The target is an ArsR family transcriptional regulator from Halobacteria.

Target sequence: MSEETDLSTVLAVLDDEYAREILTNTSIEPMSASTLSERCDASLPTIYRRLDRLEECHLVTEETELAPDGNHFSVYSANLDRLELSLEDGSFALELTYRDEDVADKFTRLWEGMR

Starting nanobody (VHH) sequence, numbered sequentially rather than by an antibody scheme: QVQLQESGGGLVQPGGSLRLSCAASGFDFEDYSMSWVRQAPGEGREWVSRIKPFSGKKYYADSVKGRFTIARDNVKNTLYLLMDSLKSDDTAVYYCARENIESEYPLAFDYWGQGTQVTVSS

A model of the two together, with the target as the first chain:
């Protein structure tokens, strides 16, 4: 039920250009906030704000890694596969498909799409 | 000027409860992850709990899981720590700490309160 991702919350975060840029970058490989700051040409506070909003919607996942200096840092990966919005019987229905699925399926799709 | 002011500490018997508060001012509280960190007599600082600003995701040290609850009120710019089932080992000065959003490392704090004393003794 933390899973009750409100439609207006999801649409609001996806309307944000930085949030979308974070999603596209982290869909390719996991990235730290520092790397995203450079890639998106945005300040760390800006990046952190969007990452936390994306995490609220379960659209990114956070993983803690050990830095070479022994400190821990976080990397983020896009968790959005597909969003489906439908309007039936007088109400909107939102369906999210997350990328925590089999990696092999993702690789196969990318290979086929490149043809 | 960033300010963090803890309150709510005191003397309590084992098994008792306390609620700590941290009033924040001088910055946009709603943009920062916040933590409680404690320091027992003769010990180094020990991170206790963390809460993210938007998702509200909560993190706890193993030593306090199930007994402590962190909360925040972004309207009142206040951080809370609800402590239940207190033990003598919880005796410490408790600090409110703001996470440095210019650091890529979590639990890197740039501002601290002055602390509030919690003493658990029979």
């Amino acid at each position: 039920m933390s899973e009750e991702t409100d439609l207006s919350t999801v649409l609001a975060v996806l309307d944000d250009e930085y949030a979308r840029e974070i999603l596209t970058n982290t869909s390719i490989e996991p990235m730290s906030a520092s790397t995203l700051s450079e890639r998106c040409d945005a300040s760390l506070p800006t990046i952190y704000r969007r990452l936390d909003r994306l995490e609220e919607c379960h659209l990114v996942t956070e993983e803690t890694e050990l830095a070479p200096d022994g400190n821990h840092f976080s990397v983020y990966s896009a968790n959005l596969d597909r969003l489906e919005l439908s309007l039936e019987d007088g109400s909107f229905a939102l369906e999210l498909t997350y990328r925590d699925e089999d990696v092999a399926d993702k690789f196969t799709r990318l290979w086929e799409g490149m043809r | 000027q960033v300010q963090l002011q803890e309150s709510g500490g005191g003397l309590v018997q084992p098994g008792g409860s306390l609620r700590l508060s941290c009033a924040a001012s001088g910055f946009d509280f709603e943009d920062y992850s916040m933590s409680w960190v404690r320091q027992a007599p003769g010990e180094g600082r020990e991170w206790v709990s963390r809460i993210k600003p938007f998702s509200g995701k909560k993190y706890y040290a193993d030593s306090v899981k199930g007994r402590f609850t962190i909360a925040r009120d972004n309207v009142k710019n206040t951080l809370y720590l609800l402590m239940d089932s207190l033990k003598s080992d919880d005796t410490a000065v408790y600090y409110c700490a703001r996470e440095n959003i210019e650091s890529e490392y979590p639990l890197a704090f740039d501002y601290w309160g002055q602390g509030t004393q919690v003493t658990v003794s029979s």

Every structure and every effect on binding described here is a computed prediction, not a measurement.

The first design combines P53N in the binder's CDR2 with E104P in CDR3, and it is a poorer predicted binder than the starting sequence, which remains the incumbent. Originally, Pro53 rests against the target's Asp52 and Glu104 against its Ser34. The mutant cannot be placed reliably on the target. Removing one proline and adding another may reshape both loops, but their effects cannot be separated.

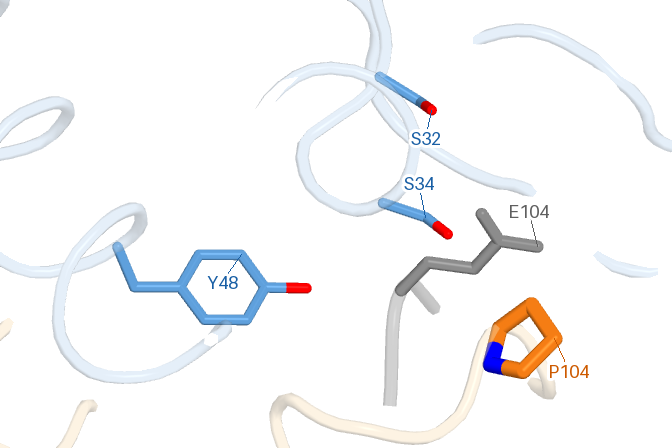
E104P is overlaid on the earlier pose, with the old side chain gray, the new one orange, and target residues Ser32, Ser34 and Tyr48 blue. Here and below, any dashes link polar atoms that lie close in one sampled model; the discussion ignores those that don't recur across predictions.

E102D and Y105I, both in CDR3, are together disfavored by the calculation. In the incumbent, Glu102 lies against the target's Pro45, and the ring of Tyr105 spreads over its Asn71, His72 and Phe73. No dependable complex emerges for the mutant. Both replacements are shorter and might fail to reach these partners.

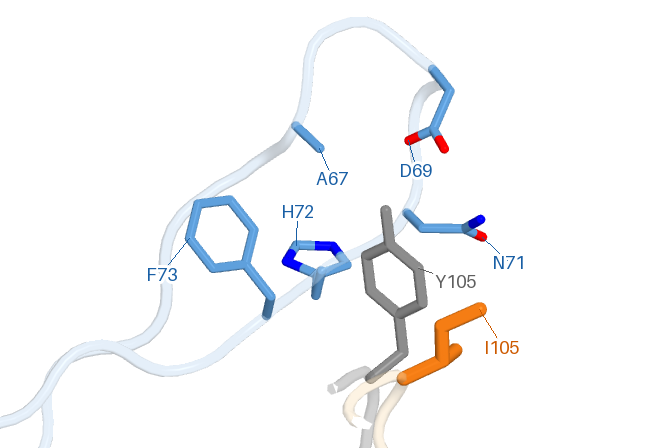
Y105I is shown near target residues Asp69, Asn71, His72 and Phe73.

The CDR3 mutation I101L gives a better predicted binder and becomes the incumbent. Ile101 meets Pro45 and Tyr48 on a target helix, whereas Leu101 keeps only Pro45, so the contacts do not explain the gain. Leucine branches farther from the backbone and may simply sit more comfortably in the loop.

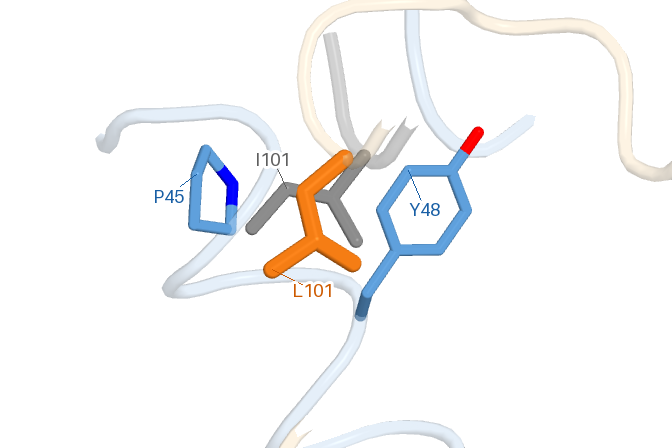
I101L appears beside the target's Pro45 and Tyr48.

Y105F leaves predicted binding about the same, and the incumbent keeps its tyrosine. With the hydroxyl gone, the ring trades the target's Asn71 for His72 while staying against Phe73. Either aromatic side chain seems adequate in this setting.

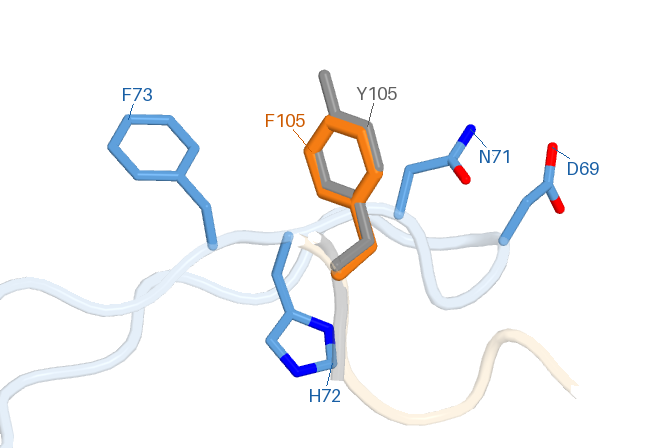
Y105F is drawn with target residues Asp69, Asn71, His72 and Phe73.

With E102V, the design underperforms badly in silico. Glu102 leans on the target's Pro45, a surface that might seem suited to valine, yet the mutant has no trustworthy placement. Glutamate's length or polarity may matter, or valine's branching next to the backbone may disturb CDR3.

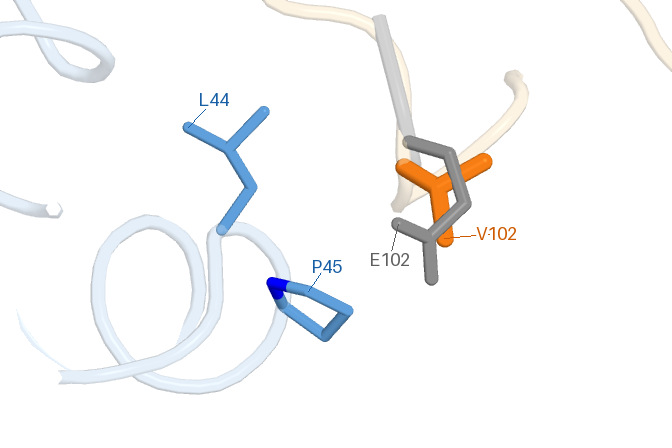
E102V is seen alongside the target's Leu44 and Pro45.

The CDR2 pair R50N and P53K is strongly disfavored by the calculation. The incumbent's Arg50 only grazes the target's Glu62, as Pro53 does its Asp52, but replacing them leaves the binding geometry uncertain. Residues with little direct contact can still support a loop's shape, which may be the case for either one here.

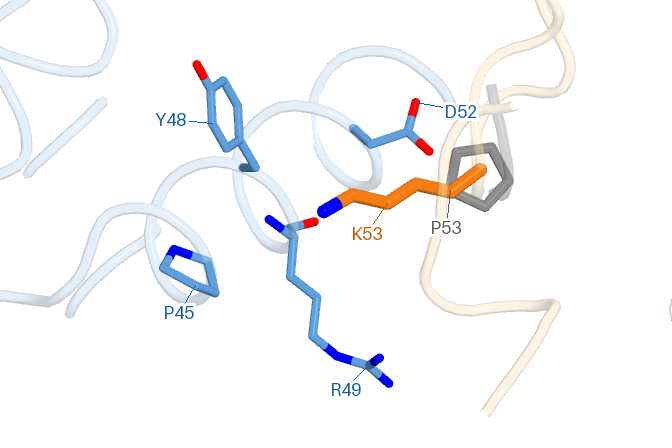
P53K is superimposed on the earlier pose, near target residues Pro45, Tyr48, Arg49 and Asp52.

F54L with S55F, also in CDR2, makes a far poorer predicted binder. Phe54 covers Arg49, Asp52 and Arg53 on the target helix, and Ser55 sits against its Glu56. Both binder residues make backbone hydrogen bonds to Asp52, reinforced by the serine side chain. The mutant has no convincing bound arrangement. Losing the ring at 54 could be costly, as could replacing a small hydrogen-bonding residue with a bulky one at 55.

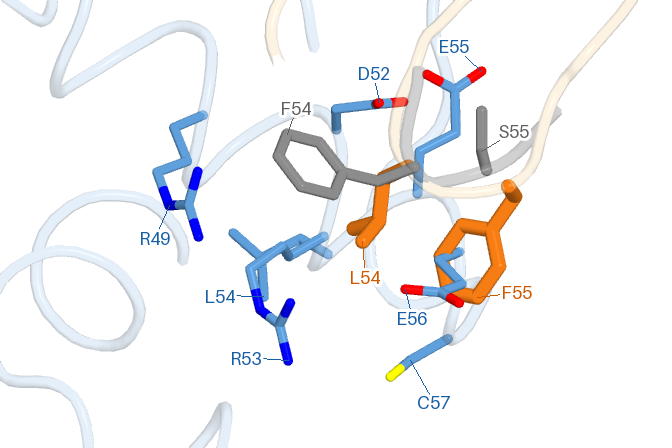
F54L and S55F are shown with target residues including Arg49, Asp52, Arg53 and Glu56.

E104M in CDR3 underperforms the incumbent in silico. Glu104 nestles against the target's Ser34 and hydrogen-bonds to it, while methionine retains only the backbone hydrogen bond to the target's Tyr48. Elsewhere, binder Ser55 gains contact with target Glu55, and binder Tyr105 loses target Phe73. Methionine is a weak hydrogen-bond acceptor, so the missing polar interaction is a plausible cause.

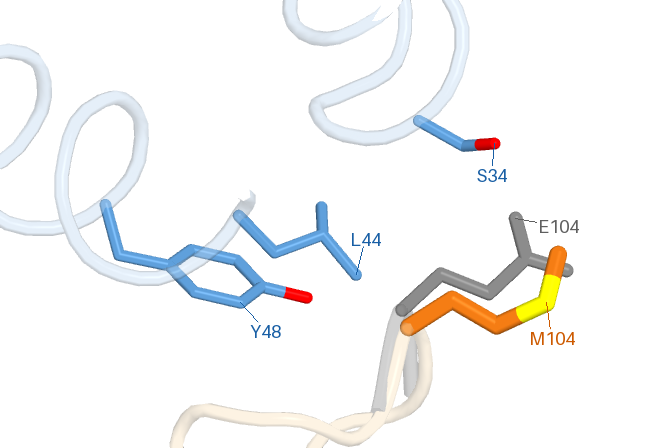
E104M is pictured with the target's Ser34, Leu44 and Tyr48.

P106I, farther along CDR3, yields a far better predicted binder and joins Leu101 in the incumbent. Proline merely brushes the target's His72 and Ser74. Isoleucine settles against His72 and Phe73 and forms a main-chain hydrogen bond with the His72 backbone. Proline lacks an amide hydrogen, so replacing it probably lets the loop pair with this target strand.

The effects spread. Binder Leu101 now reaches target Tyr48, and binder Tyr105 leaves target Phe73 and hydrogen-bonds to Asp69, while a salt bridge between binder Lys57 and target Glu62 disappears.

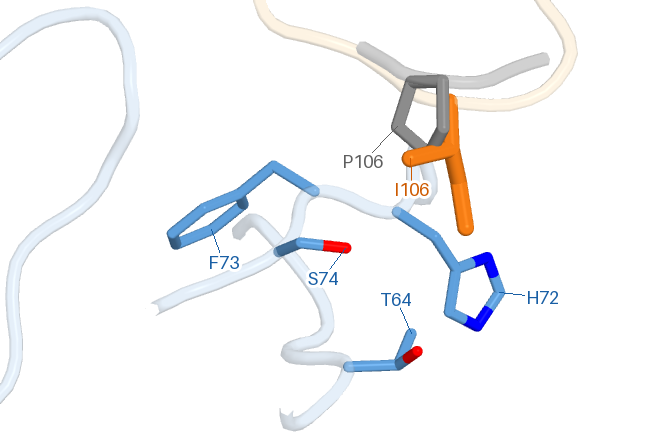
P106I is displayed with target residues Thr64, His72, Phe73 and Ser74.

The calculation heavily disfavors Y105G. Tyr105 bonds to the target's Asp69 and lies against Asn71, whereas glycine only skims His72. The binder's Pro53, Phe54 and Leu101 also lose contacts along the target helix, although its Lys57 and Tyr59 gain some with target Glu62. Removing the ring and making the backbone more flexible appears to unsettle the wider interface.

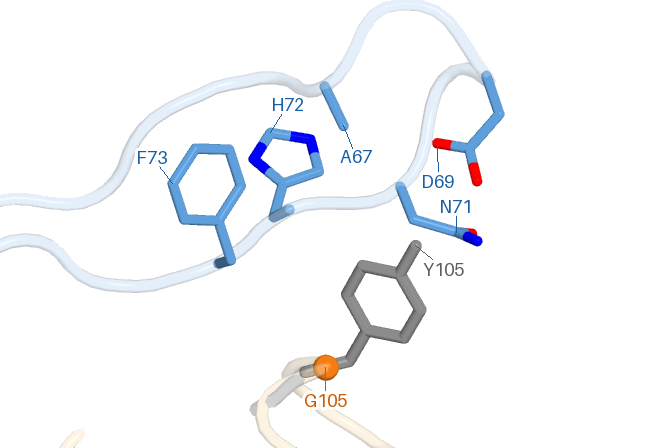
Y105G appears with the target's Asp69, Asn71, His72 and Phe73.

Combining S55D with Y105K produces a much poorer predicted binder. The incumbent's Ser55 hydrogen-bonds to the target's Asp52 beside Glu55 and Glu56, and Tyr105 engages its Asp69 and Asn71. The mutant's position is too uncertain to read contacts from. Aspartate would probably be repelled by the acidic patch and lysine gives up the aromatic ring, so either could be responsible.

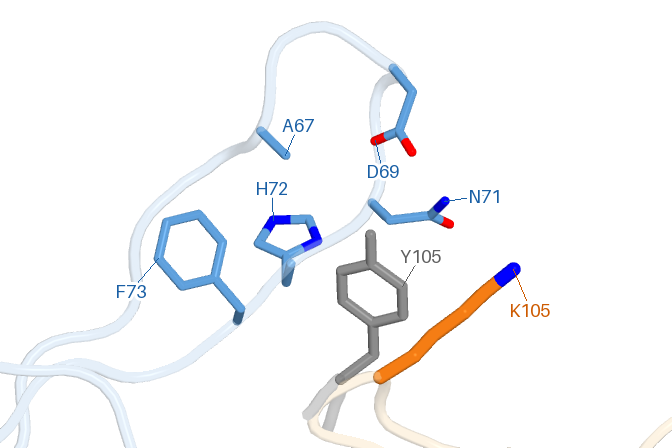
Y105K is shown among target residues Asp69, Asn71, His72 and Phe73.

I106Y is disfavored by the calculation. Tyrosine preserves both the main-chain hydrogen bond and the packing with the target's His72, but it loses Phe73. A flat ring may fit this strand less well than compact, branched isoleucine.

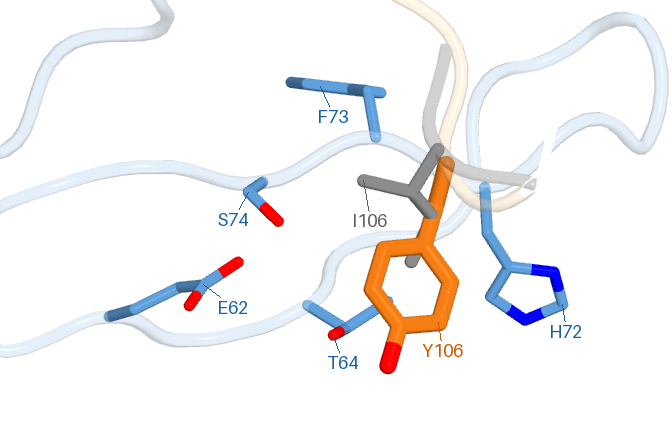
I106Y is drawn near the target's His72, Phe73 and Ser74.

At the same position, I106W underperforms in silico. Tryptophan keeps isoleucine's interactions and adds a hydrogen bond to the target's Ser74. Binder Lys57 regains target Glu62, and binder Glu104 bonds to target Ser32 and the Ser34 backbone. However, the binder's Asp31, Leu101 and Tyr105 lose their links to the target's Arg49, Tyr48 and Asp69, respectively. Making room for a large ring may cost more elsewhere than the new contacts return.

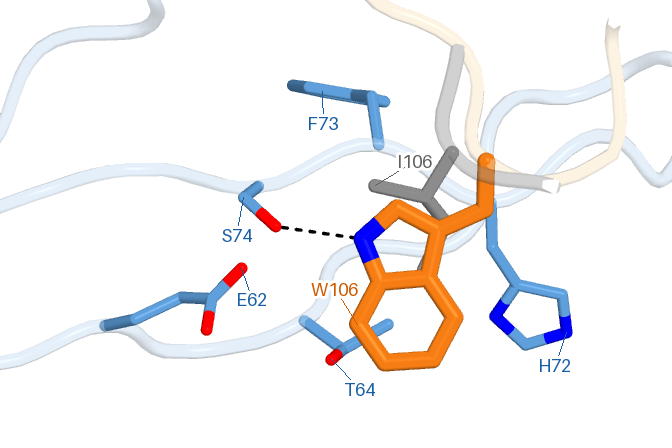
I106W is seen with target residues Glu62, Thr64, His72, Phe73 and Ser74.

E102R with I106R performs about as well as the incumbent in silico and is not carried forward. Arg102 makes only glancing contact with the target's Leu44 and Pro45. Arg106 keeps the backbone bond to target His72 but trades packing on that strand for packing and a hydrogen bond with target Tyr48. The binder's Tyr105 and Leu107 pick up strand contacts, while packing against target Ser34 and the bond to target Asp69 are lost. These gains and losses may cancel.

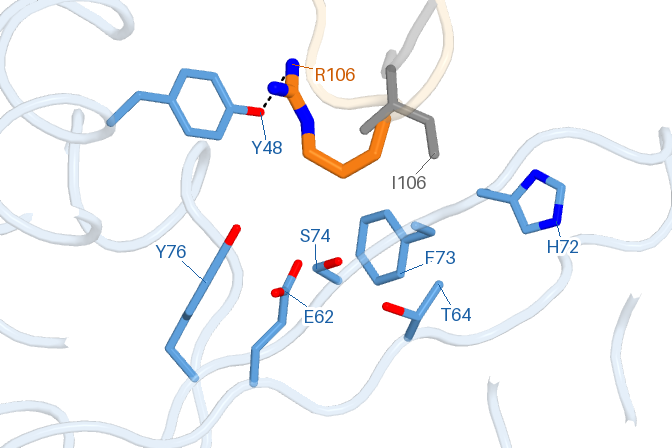
I106R is pictured with target residues including Tyr48, His72 and Phe73.

Pairing L101I with I106R is neither favored nor disfavored, so the incumbent stands. Ile101 holds the target's Pro45 but loses Tyr48, while Arg106 again engages Tyr48 and bonds to the target's His72 backbone. Arginine thus looks tolerable at 106, perhaps because it is flexible enough to find another partner, though it is not tested alone.

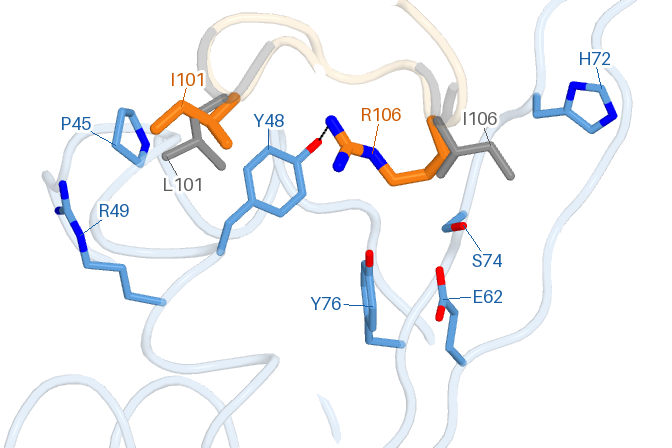
L101I and I106R appear with target residues including Pro45, Tyr48 and His72.

Y32W in CDR1 and P53M in CDR2 together outperform the incumbent in silico, and both are carried forward. Tyr32 has no consistent target contact, and Trp32 just reaches the target's Arg49. Where Pro53 meets only target Asp52, Met53 stretches across Tyr48, Arg49 and Asp52. Binder Asp31 exchanges its salt bridge with Arg49 for a backbone hydrogen bond, and binder Glu104 loses its packing against target Ser34. Methionine's broader coverage of the helix is an appealing explanation, but neither mutation is isolated.

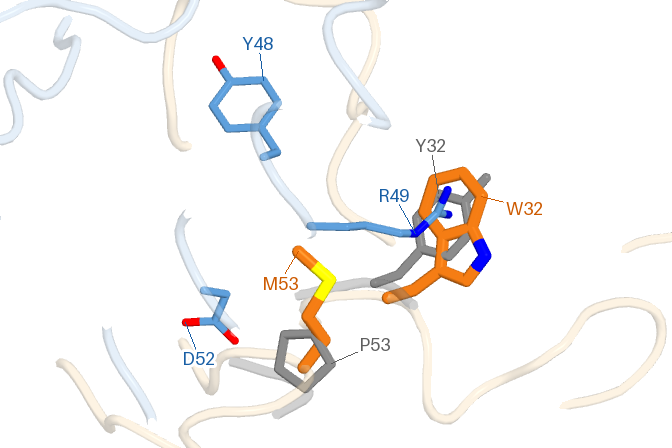
Y32W and P53M are shown beside the target's Tyr48, Arg49 and Asp52.

L101Y makes a far poorer predicted binder. Tyrosine meets the same target residues as leucine now does, namely Pro45, Tyr48 and Arg49, but binder Met53 loses touch with Tyr48. The larger ring may crowd this shared surface, although so modest a change in contacts does not fully explain so large a drop.

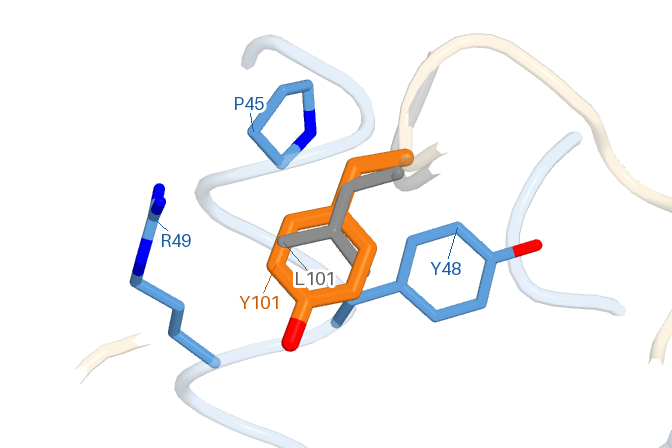
L101Y is displayed with target residues Pro45, Tyr48 and Arg49.

The CDR1 mutation D31Y is disfavored by the calculation. Tyrosine retains the backbone hydrogen bond to the target's Arg49 and adds packing against it, so the contacts offer no clear reason. Aspartate's negative charge may still help near arginine, even without a direct salt bridge.

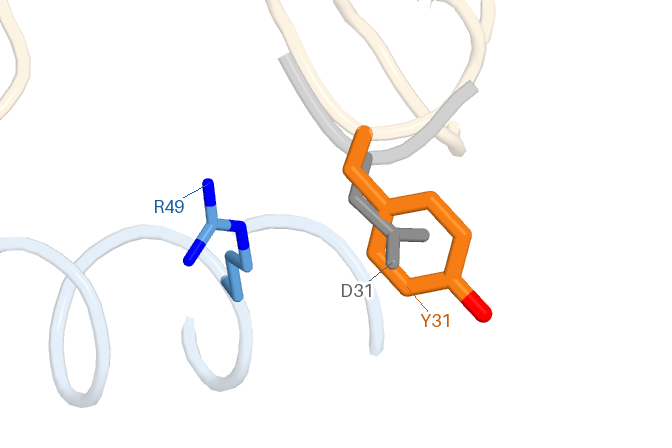
D31Y is drawn next to the target's Arg49.

The best design overall carries Y32W, P53M, I101L and P106I. It is a far better predicted binder than the starting nanobody, and its interface is modelled with confidence.

Final sequence: QVQLQESGGGLVQPGGSLRLSCAASGFDFEDWSMSWVRQAPGEGREWVSRIKMFSGKKYYADSVKGRFTIARDNVKNTLYLLMDSLKSDDTAVYYCARENLESEYILAFDYWGQGTQVTVSS

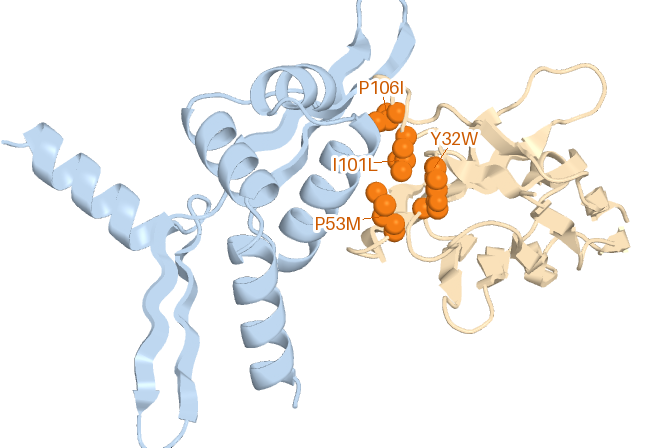
The whole final complex shows the target in pale blue and the binder in pale orange, with side chains that differ from the start as orange spheres.

The predictions favor a binder that covers the target helix from Pro45 to Glu56 while pairing with the strand at His72. On the helix, they favor a medium-sized aliphatic residue at binder position 101, preferably leucine, and a flexible, hydrophobic Met53 accompanied by Trp32. The binder's aromatic Phe54 and small, polar Ser55 hold the area around target Asp52. Its Lys52 and Lys57 supply positive charge to target Glu55, and Lys52 and Tyr59 engage target Glu62, although no mutation tests these lysines or Tyr59.

On the strand, the largest predicted gain comes from isoleucine at binder position 106, which offers a backbone free to hydrogen-bond and a compact side chain. Position 105 appears to need an aromatic ring, with tyrosine also able to reach target Asp69. The calculation favors keeping the binder's Asp31, Glu102 and Glu104 over the uncharged replacements tried singly.

The predictions argue against proline or large aromatics at 106, tyrosine at 101 and glycine at 105. Bulk or negative charge at binder position 55 also looks unfavorable, though that evidence comes only from paired mutations. Added contacts alone do not ensure better predicted binding, so each side chain is best judged by its effect on the whole interface.